Designing an antibody against a YolD-like protein

A tyrosine on a beta strand, with a lysine and a phenylalanine nearby, is the landmark of this site on a YolD-like family protein from Bacillaceae. Its ring offers a surface for packing, and its hydroxyl a partner for hydrogen bonds. The binder is an antibody Fv. All structures and binding effects described here are computed predictions, with no laboratory measurement behind them.

Target sequence: MNELCQQLSMWIEEKQPVRVKTNQGEEVVLPIKLYQEARKLFVYNRQMRLMNIPLDRIISVEPTRIIGSFDRRGEETMVHTR

Starting design: VH: QVQLQESGPGLVKPSETLSLTCTVSGFIIDDEFDHWVRQAPGKGLEWLGVILFDEVINYNTPFTSRLTISVDTSKNQFSLKLSSVTAADTAVYYCARQDFKKGIHWGQGTLVTVSS VL: EIVLTQSPDFQSVTPKEKVTITCRASQSIGDELHWYQQKPDQSPKLLIKHTSKLESGIPSRFSGSGSGTDFTLTINSLEAEDAATYYCQQDFTTPETFGQGTKLEIK

Computed backbone of the complex, before any changes:
């Protein structure tokens, strides 16, 4: 719990894409903001839409080398602002 | 305690830019989601976009080419600019702030009419 | 984009009756479905957040249920002041969307 939040905060600061596994499958996302009290992780998905992932739904998170796959028309300013 | 107030011209000519500012008053410490939502007369609510504190912006798809949302954190204000307006952009415009501790707060709304 | 479809569009109701409004999402949104009340010339007012969590200050006659794609707002004993338009709203992913609204009137 606390260890996952520390890791997510680091990946948010690094602008590091991650692979998130939930009970509904897995997805490569760009983590944007963690709300620890609200227990929510906000990410950009591959379509550059904001999506919230409840921390309770996360089975695992690991970094990925897929950086260029967030190439959408709306991302040019959003990816670097965090 | 927390209050939002929209301000800006109530009448805008077609093809010009609609510009509104939301002023937030009250004590606000942290990371909030700031939204713009509109409602055409007699119609439903339409989400326009969000800014996460001052850095992350996402727009509703039809508006990506015309809409700019910005923030001035020193004045506790966030703004909306919608370019190339038509009569279809006539609506009541609301700003809203989602605070995870204090809930969501809406402005009272301001009618913007697009007319020659 | 996640489409939220409400039913019915309109309902005329006798005071004290139970009212049910449904909202169906075009894909699963977990519990990220919220209900708003809007009276003429007023801002939307949050009633219920996260499917079933009653917002502070909202009368207990309001309740919400559902999950995934099917959600319900219930008014257990309608009061005259409940005449309004009701919207469901999702913030699971952007663009955030609202249902088309359900207008309740008093007979």
């Amino acid at each position: 719990m606390n260890e996952l939040c520390q890791q997510l905060s680091m990946w948010i600061e690094e602008k590091q894409p991650v692979r998130v596994k939930t009970n509904q499958g897995e997805e490569v996302v760009l983590p944007i903001k963690l709300y620890q009290e609200a227990r929510k992780l906000f990410v950009y998905n591959r379509q550059m839409r904001l999506m919230n992932i409840p921390l309770d739904r996360i089975i695992s998170v690991e970094p990925t080398r897929i950086i260029g796959s967030f190439d959408r028309r709306g991302e040019e300013t959003m990816v670097h602002t965090r | 305690q927390v209050q939002l107030q929209e301000s800006g011209p109530g009448l805008v000519k077609p093809s010009e830019t609609l510009s509104l500012t939301c002023t937030v008053s009250g004590f606000i410490i942290d990371d909030e989601f700031d939204h713009w939502v509109r409602q055409a007369p007699g119609k439903g609510l339409e989400w326009l976009g969000v800014i996460l504190f001052d850095e992350v912006i996402n727009y509703n798809t039809p508006f990506t080419s015309r809409l700019t949302i910005s923030v001035d954190t020193s004045k506790n204000q966030f703004s909306l600019k919608l370019s190339s307006v038509t009569a279809a952009d006539t609506a009541v415009y609301y700003c809203a702030r989602q605070d995870f501790k204090k809930g969501i707060h809406w402005g009272q709304g301001t009618l913007v009419t697009v007319s020659s | 984009e996640i489409v939220l479809t409400q039913s019915p569009d309109f309902q005329s109701v006798t005071p004290k009756e139970k009212v049910t409004i449904t909202c169906r999402a075009s894909q699963s949104i977990g519990d990220e479905l919220h209900w708003y009340q809007q009276k003429p010339d007023q801002s939307p007012k949050l009633l219920i957040k996260h499917t079933s969590k009653l917002e502070s200050g909202i009368p207990s006659r309001f309740s919400g249920s559902g999950s995934g794609t099917d959600f319900t707002l219930t008014i257990n004993s309608l009061e005259a002041e409940d005449a309004a338009t009701y919207y469901c709203q999702q913030d699971f992913t952007t663009p955030e969307t609202f249902g088309q609204g359900t207008k309740l009137e008093i007979k």

Numbering runs sequentially along each chain and follows no antibody scheme. In the starting design, which is the first lead, the heavy loops cover that tyrosine, target Y35, along with K33, F42 and Y44. Light CDR3 runs along the target strand from R49 to N52.

What does heavy I57->T/N58->F/F100->E do? In CDR2, the I57 backbone hydrogen-bonds to target Y44, and N58 to the backbone of target M48 and L50. F100, in CDR3, rests against target Y35, A38, K40 and F42.

Result: The variant is predicted to weaken binding greatly, and no reliable complex emerges. Phenylalanine cannot make the side-chain hydrogen bonds of N58, a plausible cause, but the edits cannot be judged separately.

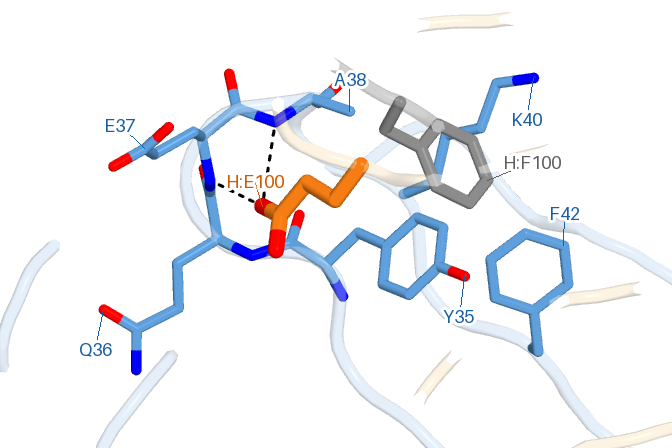
Heavy F100->E, old side chain in gray and new in orange, with target Y35, A38, K40 and F42 in blue. Only one of the repeated predictions is pictured each time, with dashes for its possible hydrogen bonds; the text follows the consensus of the predictions, so the two can differ.

How does the shorter pair heavy E55->D/N58->S fare? In CDR2, E55 touches target R82, while N58 bonds to the backbone of target M48 and L50.

Result: Binding is predicted to weaken sharply, leaving the antibody's placement uncertain. Serine may be too short to bridge those backbone groups, though E55->D could also contribute.

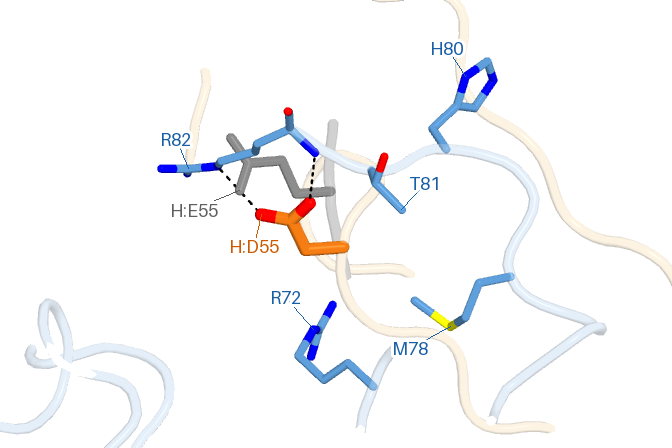
Heavy E55->D with target R72, H80 and R82.

What follows from heavy V56->L with light T93->E? Heavy V56 nestles among target I32, Y44 and L50. Light T93 touches target M51 and hydrogen-bonds to the L50 backbone.

Result: This pair is predicted to weaken binding. Light E93 gains a salt bridge with target R49 but gives up the backbone bond, and heavy L56 touches only target I32. Heavy N58 and Y59 also lose bonds to target L50 and R49. The new charge pair apparently cannot repay the poorer fit.

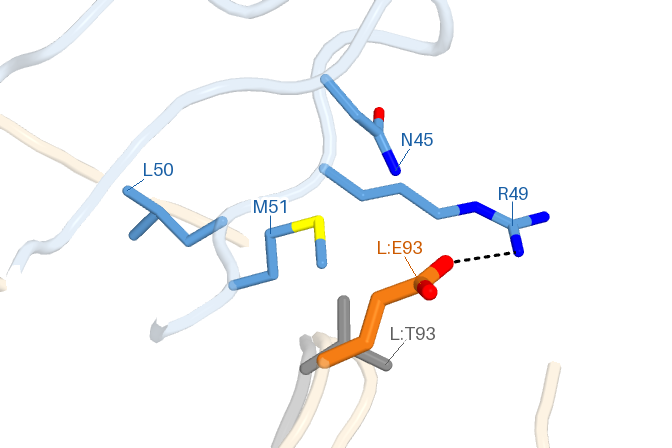
Light T93->E with target R49, L50 and M51.

What happens when light T93->V/T94->V swaps hydroxyls for methyls? Both threonines hydrogen-bond to the target L50 backbone, with T93 lying against target M51 and T94 against L50.

Result: The swap is predicted to weaken binding. The valines still pack against the strand, and the main-chain bond from light 94 survives, but the hydroxyl bonds are gone. Since valine closely matches threonine in shape, those bonds probably account for the difference.

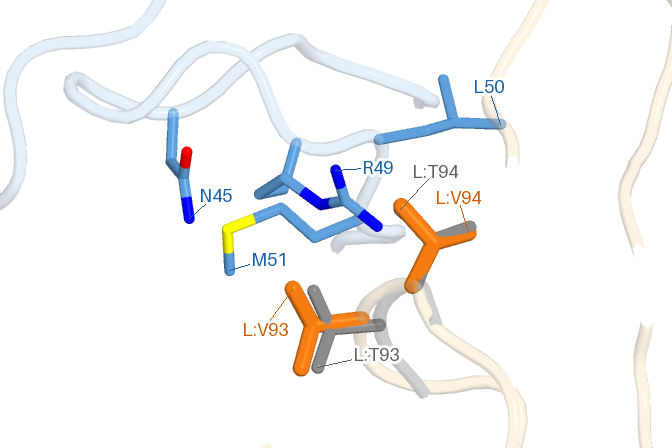
Light T93->V/T94->V with target R49, L50 and M51.

Where does heavy D31->G/I57->H take the design? D31, in CDR1, touches target Y35 and forms a salt bridge with K33. The I57 backbone bonds to target Y44.

Result: Binding is predicted to weaken. Heavy G31 only grazes target Y35, and heavy H57 hardly reaches target Y44. Leaving target K33 without its acidic partner is one likely cost.

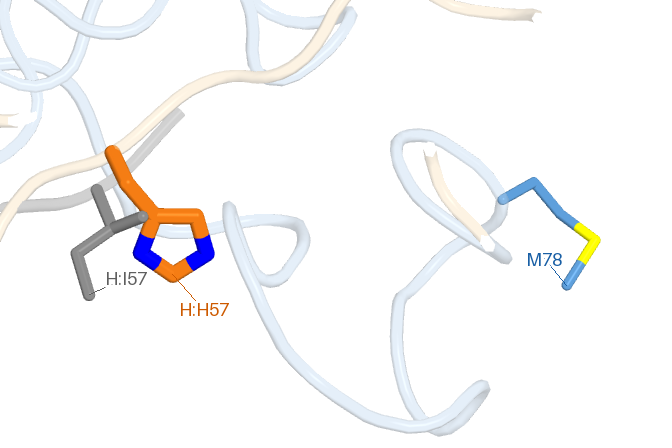
Heavy I57->H with target M78.

What do the tryptophans of heavy F33->W with light T93->W bring? Heavy F33, in CDR1, lies against target Y35 and F42. Light T93 meets target M51 and the L50 backbone.

Result: They are predicted to weaken binding severely, with no dependable binding geometry. Either large ring might crowd a position that is already closely packed.

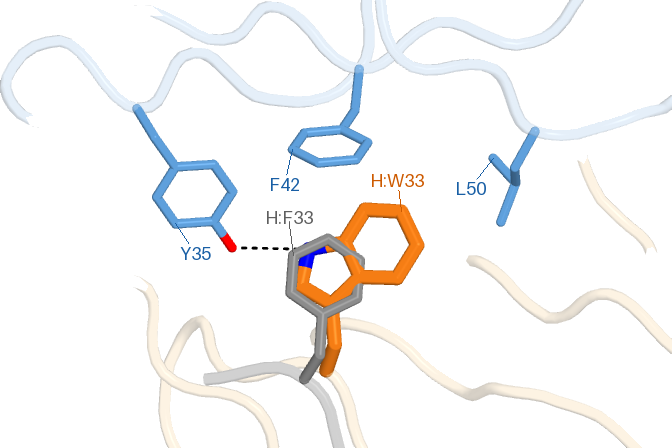
Heavy F33->W with target Y35, F42 and L50.

How does heavy L52->E/I57->W with light F92->L compare? Heavy L52 leans on target K33. Heavy I57 and light F92 use their backbones to bond to target Y44 and N52, respectively.

Result: Predicted binding is about unchanged, and the starting design remains the current lead. Heavy E52 forms a salt bridge with target K33, heavy W57 reaches target M78, and the backbone bonds persist. These gains may be offset by hydrogen bonds lost from heavy N58 to target L50 and from light E32 to target N52.

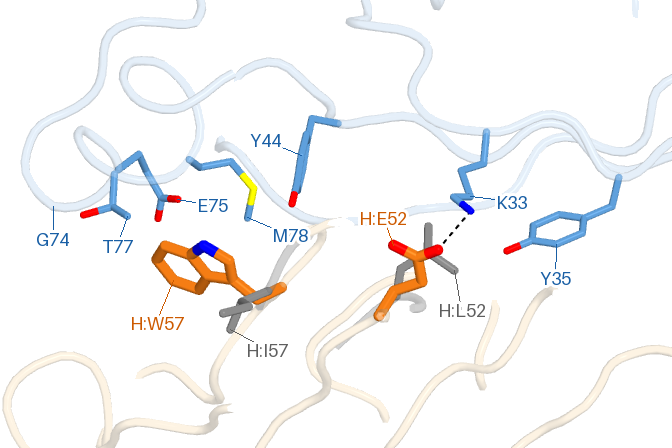
Heavy L52->E/I57->W with target K33, Y35, Y44 and M78.

What does heavy D31->I do alone? The aspartate lies against target K33 and Y35 and pairs with the lysine's charge.

Result: This single edit is predicted to weaken binding greatly, and the complex cannot be placed with confidence. A branched hydrocarbon cannot balance a lysine, which suggests, as the glycine variant does, that target K33 needs an acid nearby.

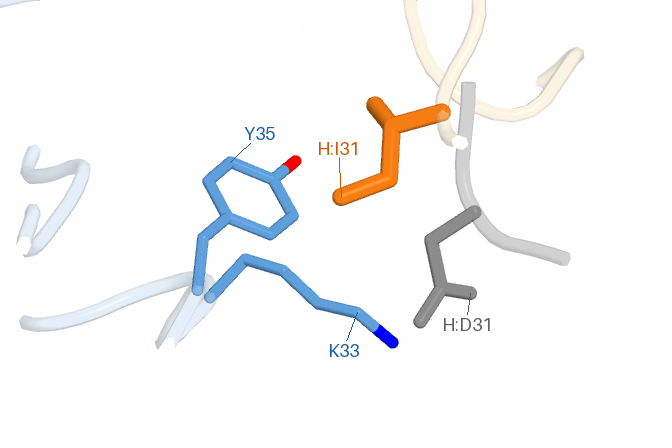
Heavy D31->I with target K33 and Y35.

What about light D91->S? This CDR3 aspartate only brushes target N52.

Result: The edit is predicted to weaken binding. Serine is just as marginal to target N52, so the contacts do not explain the loss.

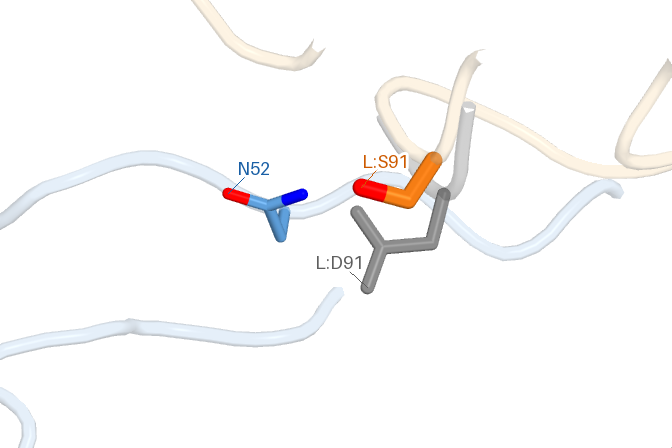
Light D91->S with target N52.

What comes of heavy F100->E with light F92->Y? Heavy F100 covers target Y35, A38, K40 and F42, and light F92 pairs backbone to backbone with target N52.

Result: The variant is predicted to strengthen binding and becomes the current lead. Heavy E100 still touches target Y35 and now hydrogen-bonds to the backbone of target Q36, E37 and A38. Light Y92 keeps its bond and adds contact with target M51. Backbone amides suit a carboxylate, perhaps enough to outweigh the like charge of target E37, though either edit could supply the gain. The first variant also contains F100->E, so its loss probably involves the CDR2 edits.

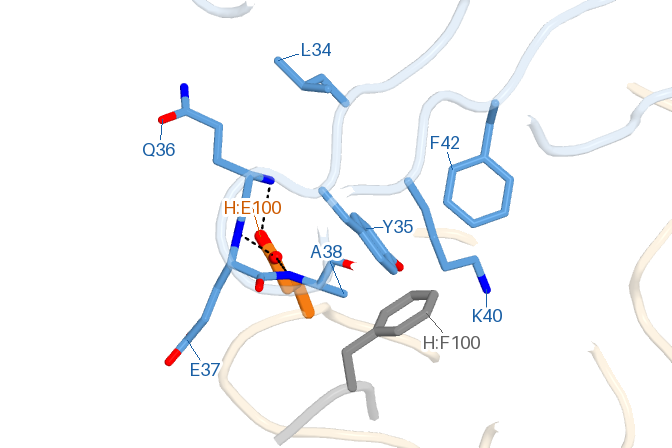
Heavy F100->E with target Y35, Q36, E37 and A38.

How does this lead respond to heavy L52->Q/E100->I with light T93->Y? Heavy L52 touches target I32 and K33, heavy E100 holds the target backbone from Q36 to A38, and light T93 bonds to target L50.

Result: Binding is predicted to weaken steeply, with no trustworthy structure to inspect. Isoleucine cannot make the glutamate's hydrogen bonds, and tyrosine is unlikely to put its hydroxyl where threonine does.

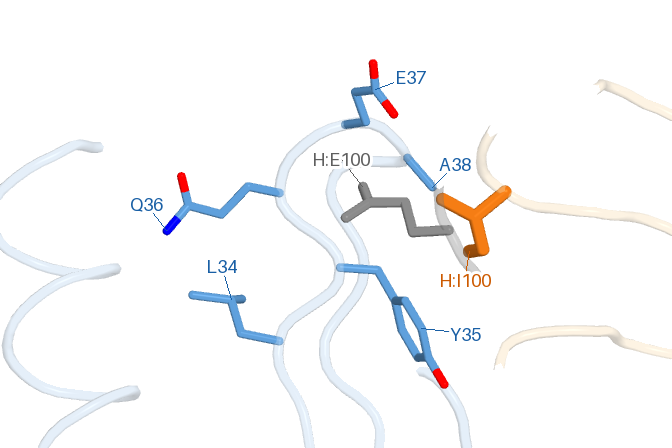
Heavy E100->I with target Y35, Q36, E37 and A38.

What is the effect of heavy D31->S/F33->Y? D31 holds target K33 by a salt bridge and a backbone bond. F33 sits among target K33, Y35, F42 and L50.

Result: The pair is predicted to weaken binding greatly, and its docking is unresolved. Serine removes the charge facing target K33, while tyrosine may push a hydroxyl into a largely nonpolar patch.

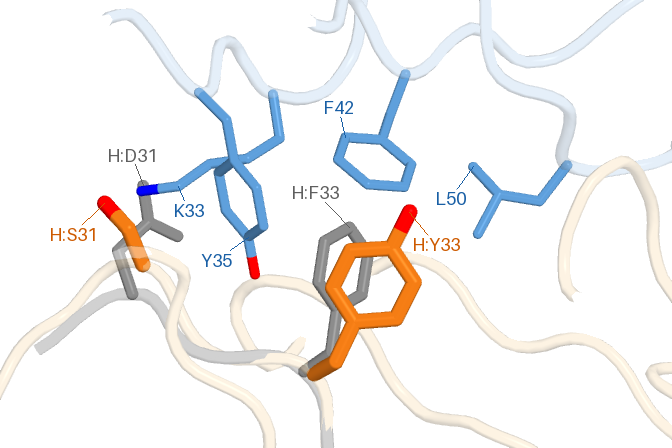
Heavy D31->S/F33->Y, laid onto the earlier design's pose, with target K33, Y35, F42 and L50.

How does heavy F33->I/N58->S with light E32->K turn out? Heavy F33 occupies that same patch, heavy N58 bonds to target M48 and L50, and light E32, in CDR1, touches target N52 and forms a salt bridge with K40.

Result: Together they are predicted to weaken binding drastically, and no convincing arrangement appears. The new lysine probably repels target K40, although the lost ring and shortened asparagine may matter as much.

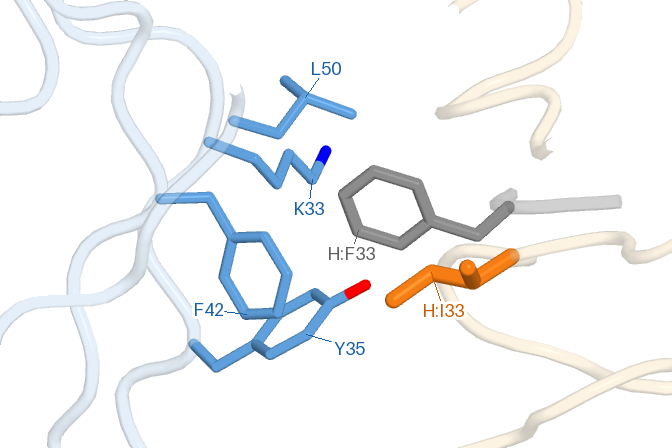
Heavy F33->I with target K33, Y35, F42 and L50.

What changes with heavy E32->D? This CDR1 glutamate has no lasting contact with the target.

Result: The edit is predicted to strengthen binding and joins the current lead. Heavy D32 packs against target Y35 and hydrogen-bonds to it. The charge is the same, so the shorter side chain seems to position the carboxylate better.

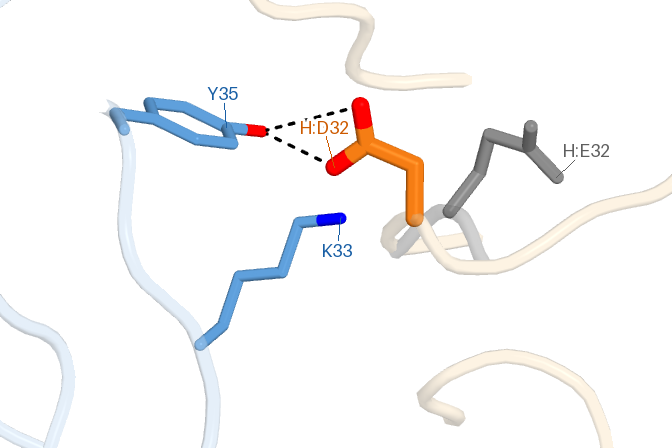
Heavy E32->D with target K33 and Y35.

What does heavy L52->A with light G30->T/D91->N yield? Heavy L52 rests on target K33, light G30 in CDR1 makes no consistent contact, and the light D91 backbone now bonds to target N52.

Result: Binding is predicted to strengthen, and all three edits enter the current lead. Light T30 reaches target P54 and R57, while heavy A52 and light N91 scarcely meet the target. Heavy D32 takes over the salt bridge to target K33 from heavy D31, and heavy F53 settles onto target I32 and K33. The gain could come from the wider footprint, this repacking or both.

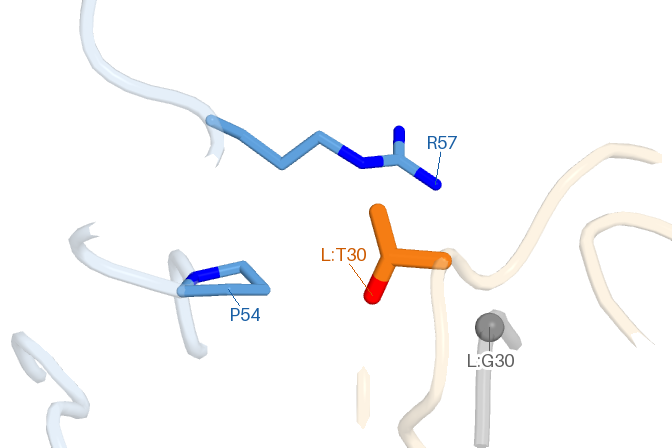
Light G30->T with target P54 and R57.

What difference does light T30->W make? The threonine lies against target P54 and the helix residue R57.

Result: Binding is predicted to stay about level, so the current lead keeps threonine. Tryptophan retains those contacts and adds target T22, Q24 and I53. The contacts leave unexplained why the extra surface brings no benefit.

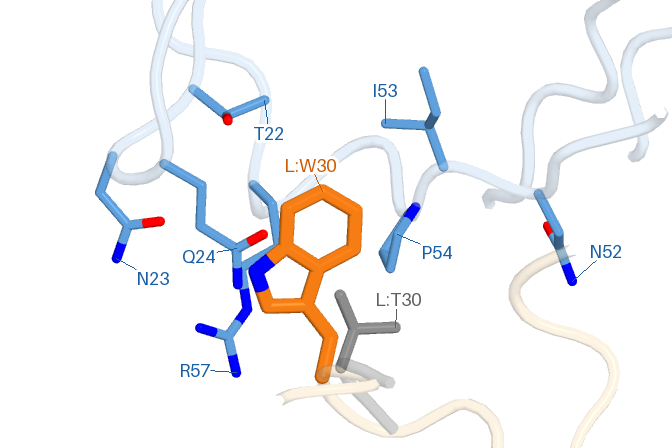
Light T30->W with target T22, Q24, I53, P54 and R57.

How does heavy F53->V fare? This CDR2 ring covers target I32 and K33.

Result: The edit is predicted to weaken binding and is not kept. Valine makes no stable contact, and neighbouring heavy D54 loses its hold on target Y44. The ring's reach probably helps seat the loop.

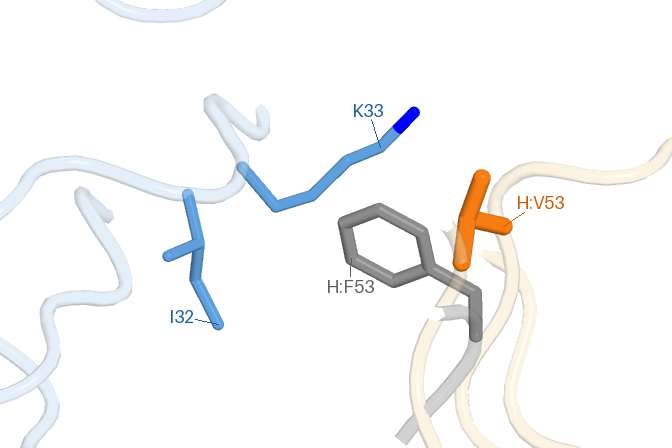
Heavy F53->V with target I32 and K33.

The best design overall carries heavy E32->D/L52->A/F100->E and light G30->T/D91->N/F92->Y. Together these edits are predicted to strengthen binding greatly over the start, with a confidently modelled interface.

Final design: VH: QVQLQESGPGLVKPSETLSLTCTVSGFIIDDDFDHWVRQAPGKGLEWLGVIAFDEVINYNTPFTSRLTISVDTSKNQFSLKLSSVTAADTAVYYCARQDEKKGIHWGQGTLVTVSS VL: EIVLTQSPDFQSVTPKEKVTITCRASQSITDELHWYQQKPDQSPKLLIKHTSKLESGIPSRFSGSGSGTDFTLTINSLEAEDAATYYCQQNYTTPETFGQGTKLEIK

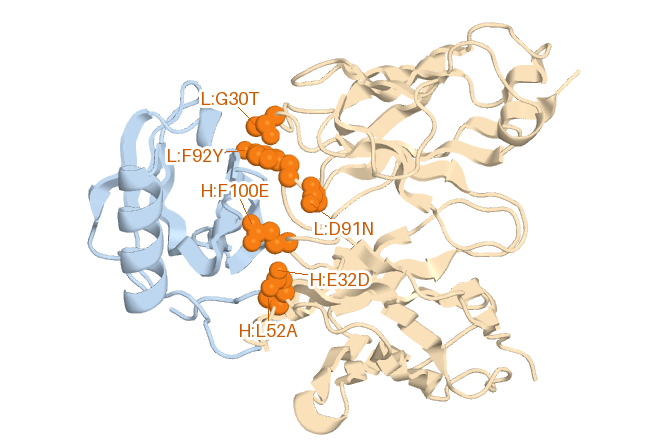
The whole final complex, with the target pale blue, the binder pale orange and side chains that differ from the start as orange spheres.

The predictions favor a binder that meets this target's lysines with acids: heavy D32 at target K33 and Y35, and light D31 and E32 at target K40. They also favor hydrogen-bond partners for exposed target backbone, with heavy E100 at the Q36 and E37 loop, and heavy N58 and light T93 and T94 around target L50. Light Y92 continues along that strand, pairing with target N52.

For packing, the modelled interface favors phenylalanine at heavy 33, against target F42 and L50, and at heavy 53, against target I32 and K33. Threonine is enough at light 30. Avoid leaving target K33 without an acid or shrinking heavy F53. On the less direct evidence of combined edits, also avoid replacing heavy F33, heavy N58 or light T93, or facing target K40 with a positive charge.